Researcher: This site on the DUF4919 domain-containing protein from Tessaracoccus mixes exposed hydrophobic side chains with charged and polar ones. How does a 93-residue minibinder cover the former while accommodating the latter?

The target is: MSLQSAFSAYLDAPGPTRLAELHREITSSHNFLRATVWLERATELADASRHDELIRLLTRLMPGVLLSPTAHAMLSVAYGGIGEREESQRQRFYAEVSLEAIAGSGDGTEERPWRVLHVADEYALLSSLGLAPAGQRSVETSGRLIDEITVSDGTQRWFELV

The starting binder is: RRRRRWSEGEMRRLEAKLEGLKIELKLIKYQIYDTEDLIEDLLESLENPKTSEETKKEDLKRLAEAKKTRKELKEEYAKVKKKFEKLKKKIEE

Predicted complex (target, then binder):
């Protein structure tokens, strides 16, 4: 299945099977490994309002960051900063779709962790729920990367890094 | 105000199809970028004197496959672009 087919199918009927297929297409891309180390540089560019450079950086990381609400939110701000309002709005839509994909992938319990492709997006989901991280424990078991995040009220939220 | 007898439902459907084709074009472009980055990395590896002969042999095979993928993606892009332009022209009539 191609990336385009997987993305189109997911958007048409969101669900766990179609999300898993889309995850597979993204994680098998060459850029996916490079897309795991982008946040520091992207943050520097965003803080300096270097919009064109930020757009080039994140676009070159596609499709690896295609389902990152963090990346799309940054792109939305950057496109707005250069006056490209239609594309800014489109990026905001993709940020919402990406966030809904994470929220729908589980319930944040140990038994049904939320599934993310990028560590930055764990924090994006928590922020959307009004939760602040206070601690983190990470475990790798049988090829699964699990993050247990303790939030400021002392409870835990569980993520699997796909 | 009405230049053709498109219903409001038909016009919304045609515009949604046009937006879907824009998304498809963008996703194909992303895959072309990903493939071009792979080609660049493979060429850098092949030019590196520290790269082993075993790695160079694998890199040449991967490079040939990546070039084929890039060609296929560019062909797909052109095909979808034609669909997009045809639909855009139809809506503008």
């Amino acid at each position: 299945m191609s990336l385009q087919s997987a993305f189109s199918a997911y958007l048409d009927a969101p669900g766990p099977t179609r999300l898993a297929e889309l995850h597979r297409e993204i994680t098998s891309s060459h850029n996916f490994l490079r897309a795991t180390v982008w946040l520091e540089r992207a943050t520097e560019l965003a803080d300096a309002s270097r919009h064109d450079e930020l757009i080039r950086l994140l676009t070159r990381l596609m499709p690896g960051v295609l389902l990152s609400p963090t990346a799309h939110a940054m792109l939305s701000v950057a496109y707005g900063g250069i006056g490209e309002r239609e594309e800014s709005q489109r990026q905001r839509f993709y940020a919402e779709v990406s966030l809904e994909a994470i929220a729908g992938s589980g319930d944040g319990t140990e038994e049904r962790p939320w599934r993310v492709l990028h560590v930055a997006d764990e924090y994006a989901l928590l922020s959307s729920l009004g939760l602040a991280p206070a601690g983190q424990r990470s475990v790798e078991t049988s090829g699964r990367l699990i993050d247990e995040i303790t939030v400021s009220d002392g409870t835990q939220r569980w993520f699997e890094l796909v | 105000r009405r230049r053709r007898r498109w219903s409001e439902g038909e016009m919304r459907r045609l515009e949604a199809k046009l937006e879907g084709l824009k998304i498809e074009l963008k996703l194909i472009k992303y895959q072309i970028y990903d493939t071009e980055d792979l080609i660049e990395d493979l060429l850098e590896s092949l030019e590196n004197p520290k790269t082993s002969e075993e790695t160079k042999k694998e890199d040449l095979k991967r490079l040939a496959e990546a070039k084929k993928t890039r060609k296929e993606l560019k062909e797909e892009y052109a095909k979808v672009k034609k669909k997009f332009e045809k639909l855009k022209k139809k809506i503008e009539e």

Modeller: Mainly with the first of its two helices. Every structure and outcome here is a computed prediction, not an experimental measurement.

Researcher: What's the predicted effect of Q to K at position 31 on binding?

Modeller: Neutral, so the starting design remains the incumbent. On helix 1, Q31 rests against target L3 and hydrogen-bonds to target Q4. Lysine keeps only the L3 contact, suggesting that the hydrogen bond contributes little.

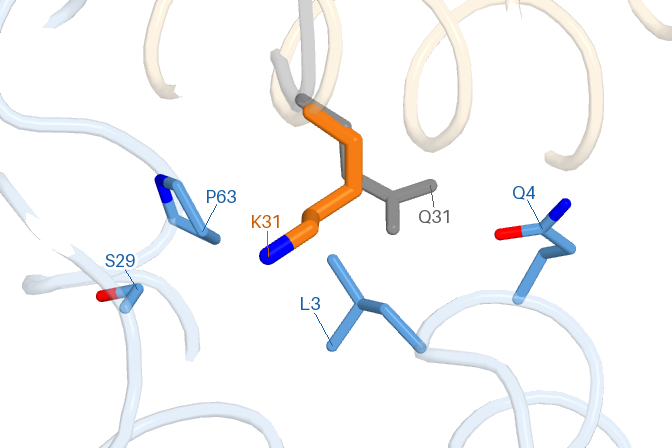
Q to K at position 31, with the old side chain gray, the new one orange, and target L3, Q4, S29 and P63 blue. Only one of the repeated predictions is pictured each time, with dashes for its possible hydrogen bonds; the text goes by what most predictions agree on, which may be fewer bonds.

Researcher: Is D to N at position 37 favourable or unfavourable?

Modeller: Favourable, as modelled, and it becomes the incumbent. D37 forms salt bridges with target R34 and R60. Asparagine instead lies against R34 and hydrogen-bonds to target N31 and the R60 backbone, while binder E76 loses its hydrogen bond to target Q4. An amide can donate hydrogen bonds as well as accept them, which may suit this spot better.

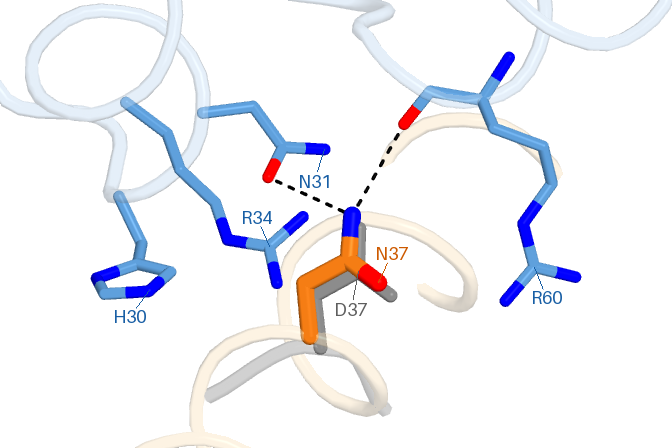
D to N at position 37, with target H30, N31, R34 and R60.

Researcher: Will E to K at both positions 24 and 40 let the binder engage more strongly?

Modeller: No, far less strongly by prediction, and the pair is dropped. E24 only grazes target Q4, as E40 does target R34, yet with the lysines no reliable binding arrangement emerges. This design alone cannot separate the two charge reversals.

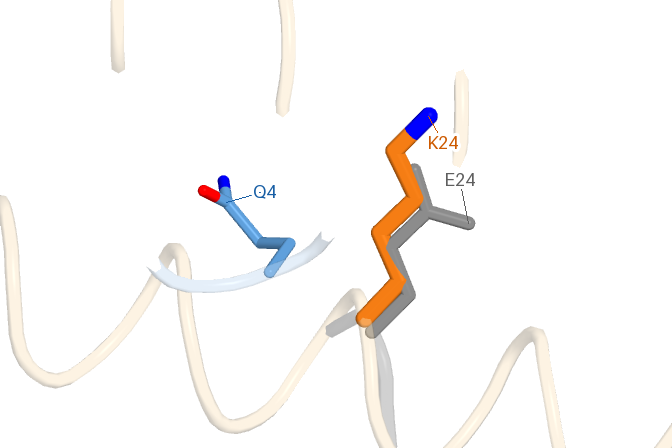
E to K at position 24, overlaid on the earlier pose, with target Q4.

Researcher: What's the effect of E to K at position 40 alone?

Modeller: Strongly negative in the prediction, so the incumbent stays. Although E40 only brushes target R34, this substitution is enough to leave the binder without a convincing placement. Lysine may be repelled by target R34 and R60.

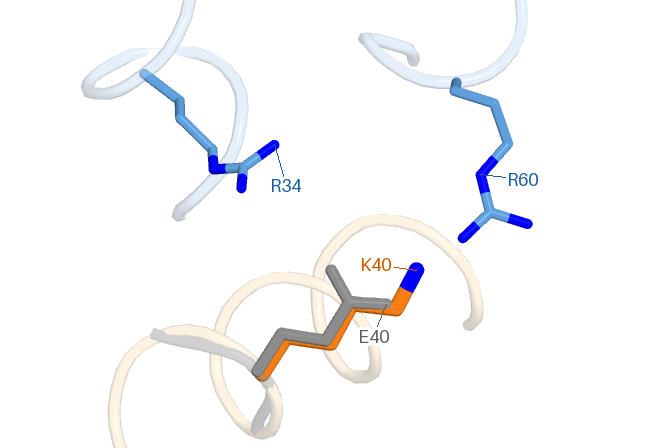
E to K at position 40, overlaid on the earlier pose, with target R34 and R60.

Researcher: State whether E to A at position 19 is favourable or unfavourable.

Modeller: Highly unfavourable, as computed, and it is discarded. E19, on helix 1, forms a salt bridge with target R90. Alanine cannot, and the docking becomes uncertain, so this charge pair probably anchors one end of the interface.

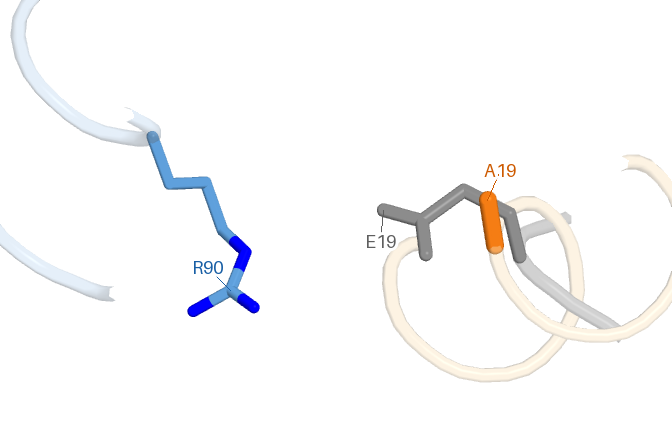
E to A at position 19, with target R90.

Researcher: Will E to D at position 40 strengthen binding?

Modeller: No, predicted binding is about as strong, and E40 stays. The shorter aspartate gives up the glancing contact with target R34 but remains negative. That suggests lysine's cost comes from its positive charge more than from a lost contact.

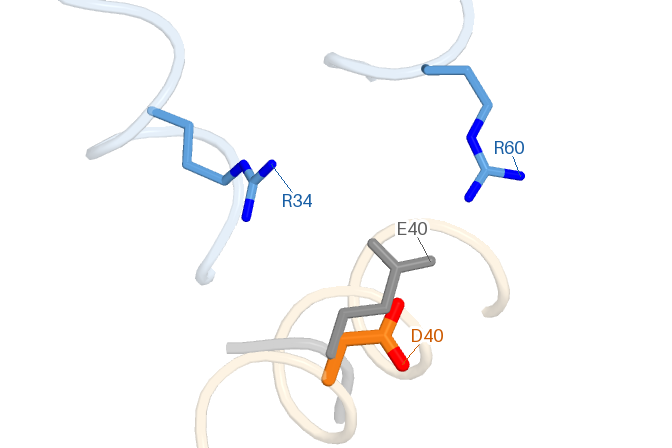
E to D at position 40, with target R34 and R60.

Researcher: What does Y to Q at position 33 do to predicted binding?

Modeller: The effect is neutral, so Y33 remains. Its ring leans on target T59 and R60. Glutamine still touches R60 and hydrogen-bonds to the target backbone at T59 and M62, but binder N37 loses its contacts with target R34 and the R60 backbone. Gains and losses may cancel.

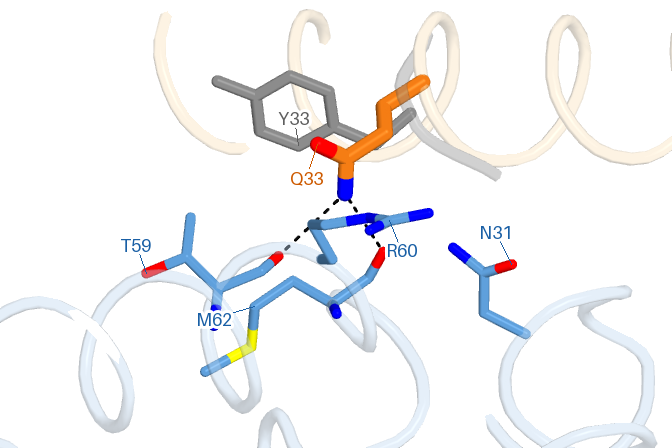
Y to Q at position 33, with target N31, T59, R60 and M62.

Researcher: Are N to K at position 37 and D to K at position 41 favourable together?

Modeller: They are predicted to be very unfavourable, and neither is kept. N37 hydrogen-bonds to target N31 and the R60 backbone, while D41 hydrogen-bonds to target H30 and pairs with target R34. The lysines yield no dependable complex, plausibly through repulsion by those arginines, though neither can be blamed individually.

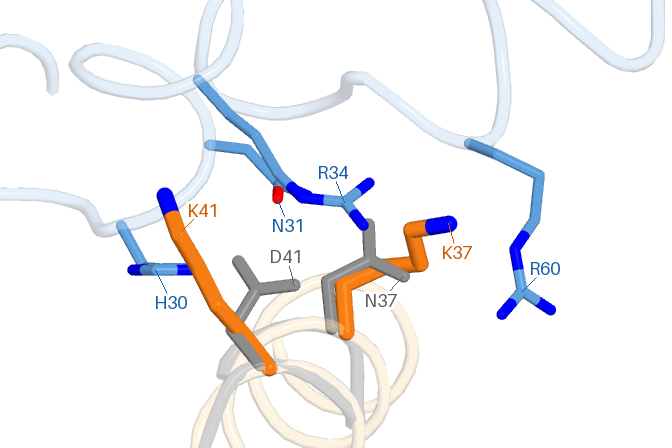
N to K at position 37 and D to K at position 41, overlaid on the earlier pose, with target H30, N31, R34 and R60.

Researcher: Will K to R at position 26 make the binder engage more strongly?

Modeller: Yes, more strongly as modelled, giving a new incumbent. Both residues form a salt bridge with target E87 while sitting near the positive target R90. Arginine also lies against target R90 and Y94, so its broad, flat guanidinium group probably adds useful packing.

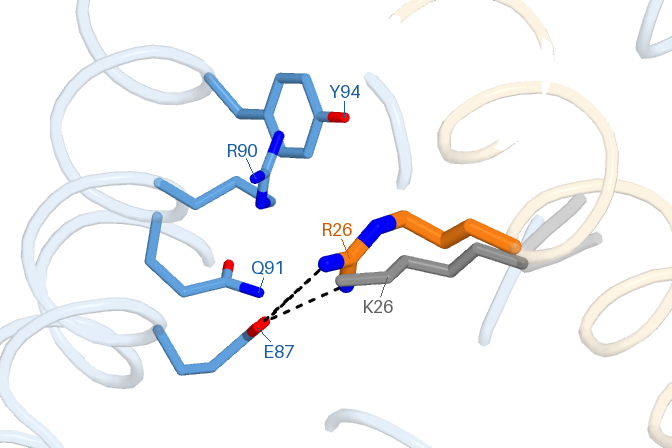
K to R at position 26, with target E87, R90, Q91 and Y94.

Researcher: What's the expected effect of K to G at position 89?

Modeller: Neutral. Neither residue makes lasting contact with the target from this helix 2 position, and K89 stays.

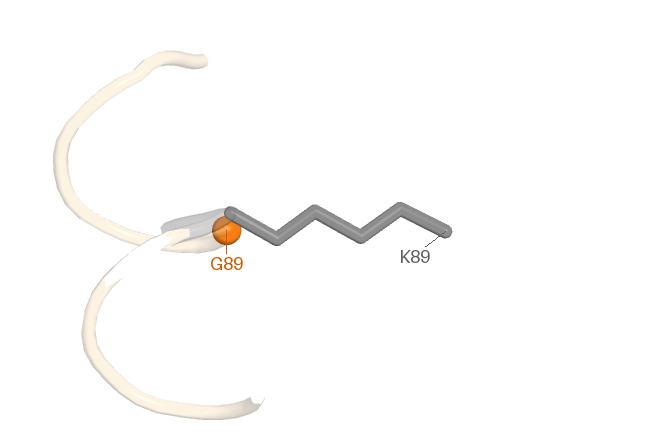
K to G at position 89, with no target residue near enough to draw.

Researcher: State whether L to M at position 27 is favourable or unfavourable.

Modeller: Favourable by prediction, and it is carried forward. L27 sits against target Q4, F7 and L66. Methionine keeps these and also reaches target L3. Its longer, more flexible chain seems to fit this largely hydrophobic patch better than branched leucine.

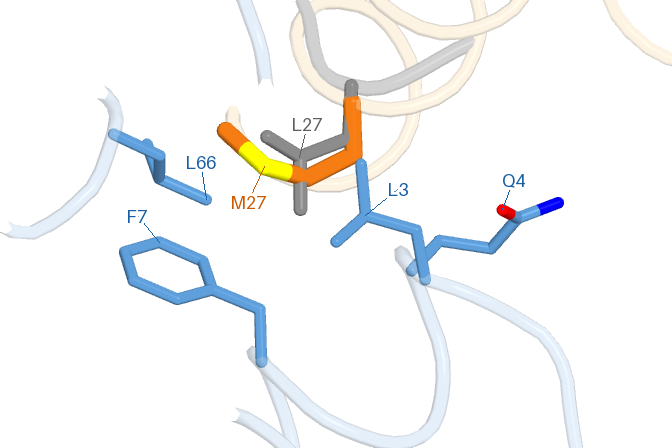
L to M at position 27, with target L3, Q4, F7 and L66.

Researcher: Will I to M at position 28 with Y to F at position 30 tighten binding?

Modeller: No, computed binding is weaker, so the incumbent stands. Position 28 still touches target Q4, and the ring at 30 still covers target M62, P63 and L66. Binder E76's hydrogen bond to Q4, present again in the incumbent, disappears, but it also does so in an earlier improvement. The contacts don't explain this decline.

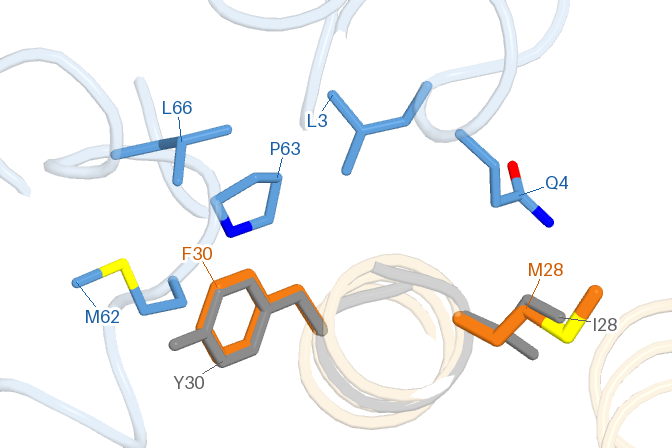
I to M at position 28 and Y to F at position 30, with target L3, Q4, M62, P63 and L66.

Researcher: What's the effect of E to M at position 36?

Modeller: Negative, as predicted, and E36 is retained. Neither residue contacts the target consistently from this helix 1 position, so the cause is unclear. Losing negative charge near target R60 is one possibility.

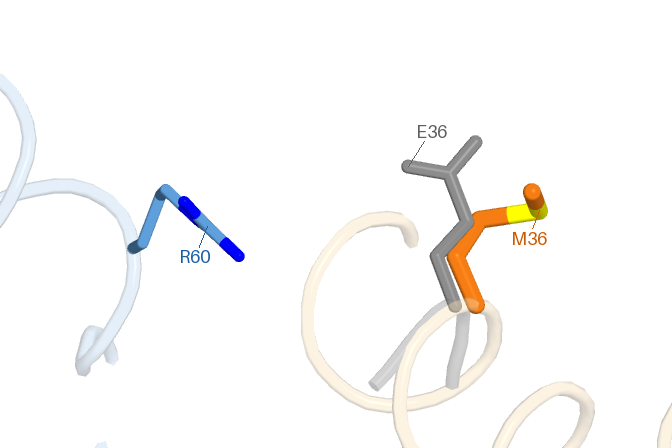
E to M at position 36, with target R60.

Researcher: Is K to R at position 22 with E to D at position 24 favourable or unfavourable?

Modeller: Favourable in the prediction, and both join the incumbent. K22 is merely near the like-charged target R90, whereas arginine settles against it, as guanidinium groups can despite their charge. Position 24 touches target Q4 before and after, and binder E76 loses its hydrogen bond to Q4. The added packing may help, but neither substitution can take sole credit.

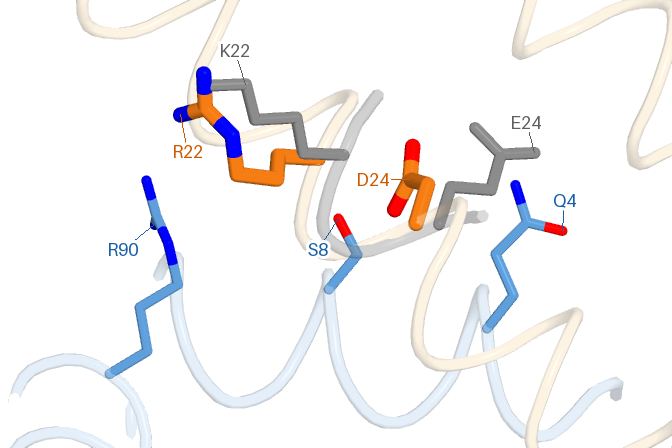
K to R at position 22 and E to D at position 24, with target Q4, S8 and R90.

Researcher: Will L to R at binder position 60 give stronger engagement?

Modeller: No, it is expected to be about as strong, and leucine stays. This helix 2 position has no persistent target partner with either side chain.

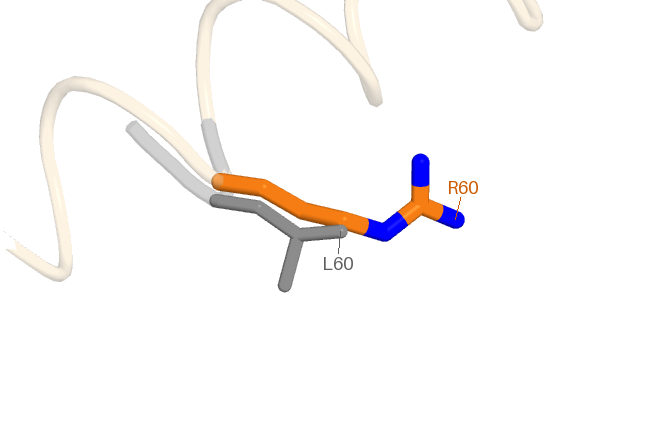
L to R at binder position 60, with no target residue near enough to draw.

Researcher: What's the effect of Q to R at position 31 with D to Q at position 41?

Modeller: Strongly negative, as modelled, so both are dropped. Q31 touches target L3 and D41 engages target H30 and R34, but neither replacement holds a stable contact. The binder shifts, separating its D24 from target Q4, its D34 from target N31 and its N37 from the target R60 backbone. Arginine's bulk, the missing salt bridge or both could be responsible.

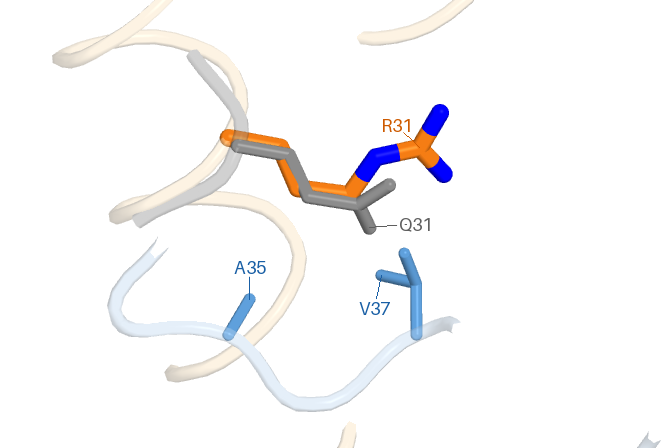
Q to R at position 31, with the old binder overlaid on the new pose, and target A35 and V37.

Researcher: State whether E to K at position 47 is favourable or unfavourable.

Modeller: Neither; the prediction looks neutral, and E47 stays. Farther along helix 1, neither residue holds on to the target, which probably explains why this charge reversal is tolerated.

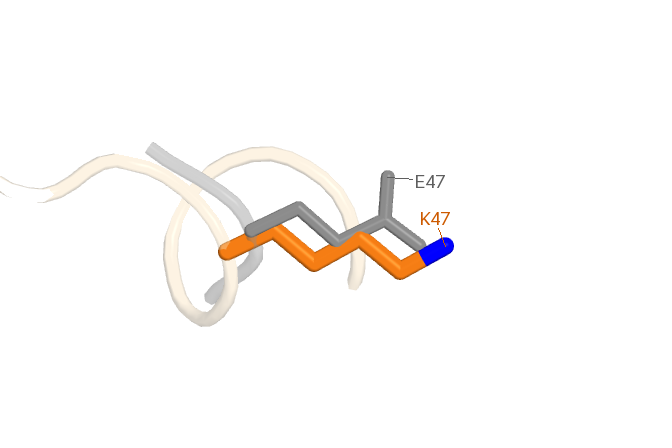
E to K at position 47, with no target residue near enough to draw.

Researcher: Will K to G at position 89 strengthen binding in the present incumbent?

Modeller: No, predicted binding is again about the same, and lysine is kept. As before, neither residue has a regular partner on the target.

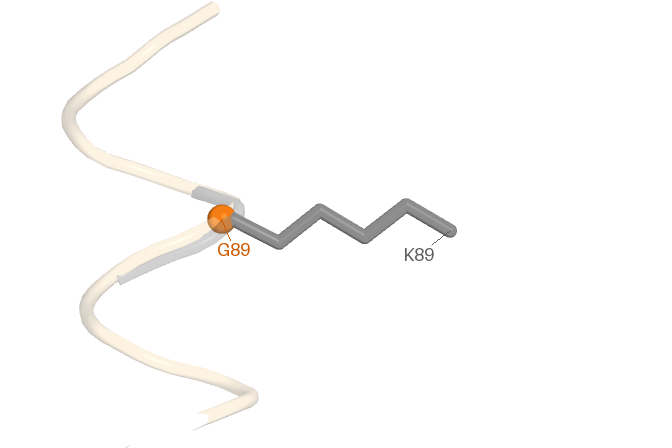
K to G at position 89, with no target residue in drawing range.

Researcher: Which design is best overall?

Modeller: The one combining R22, D24, R26, M27 and N37. It is predicted to be far better than the start, with a confidently modelled interface.

Its sequence is: RRRRRWSEGEMRRLEAKLEGLRIDLRMIKYQIYDTENLIEDLLESLENPKTSEETKKEDLKRLAEAKKTRKELKEEYAKVKKKFEKLKKKIEE

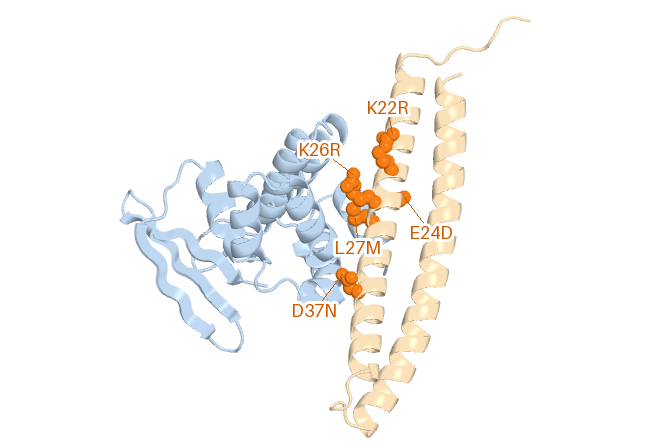
The final complex, with the target pale blue, the binder pale orange and side chains that differ from the start as orange spheres.

Researcher: What does this target want from a binder?

Modeller: The predictions favour a helix with a hydrophobic centre and polar flanks. Centrally, binder I23 covers target F7 and L11, flexible M27 spans target L3, Q4, F7 and L66, and aromatic Y30 rests on target M62, P63 and L66.

On one flank, they favour an acid at binder position 19 for target R90, and arginine at 26 for target E87 and Y94. Binder R22 and D24 are supported only as a pair. On the other, binder D34 hydrogen-bonds to the target backbone at H30 and N31, asparagine is preferred to aspartate at 37, and binder E40 and D41 end up paired with target R60 and R34, respectively.

The predictions argue against lysine at binder position 40, alanine at 19 and methionine at 36. They also disfavour the binder pairs K37 with K41, R31 with Q41, and M28 with F30. The substitutions at 47, 60 and 89, away from the interface, offer no predicted gain.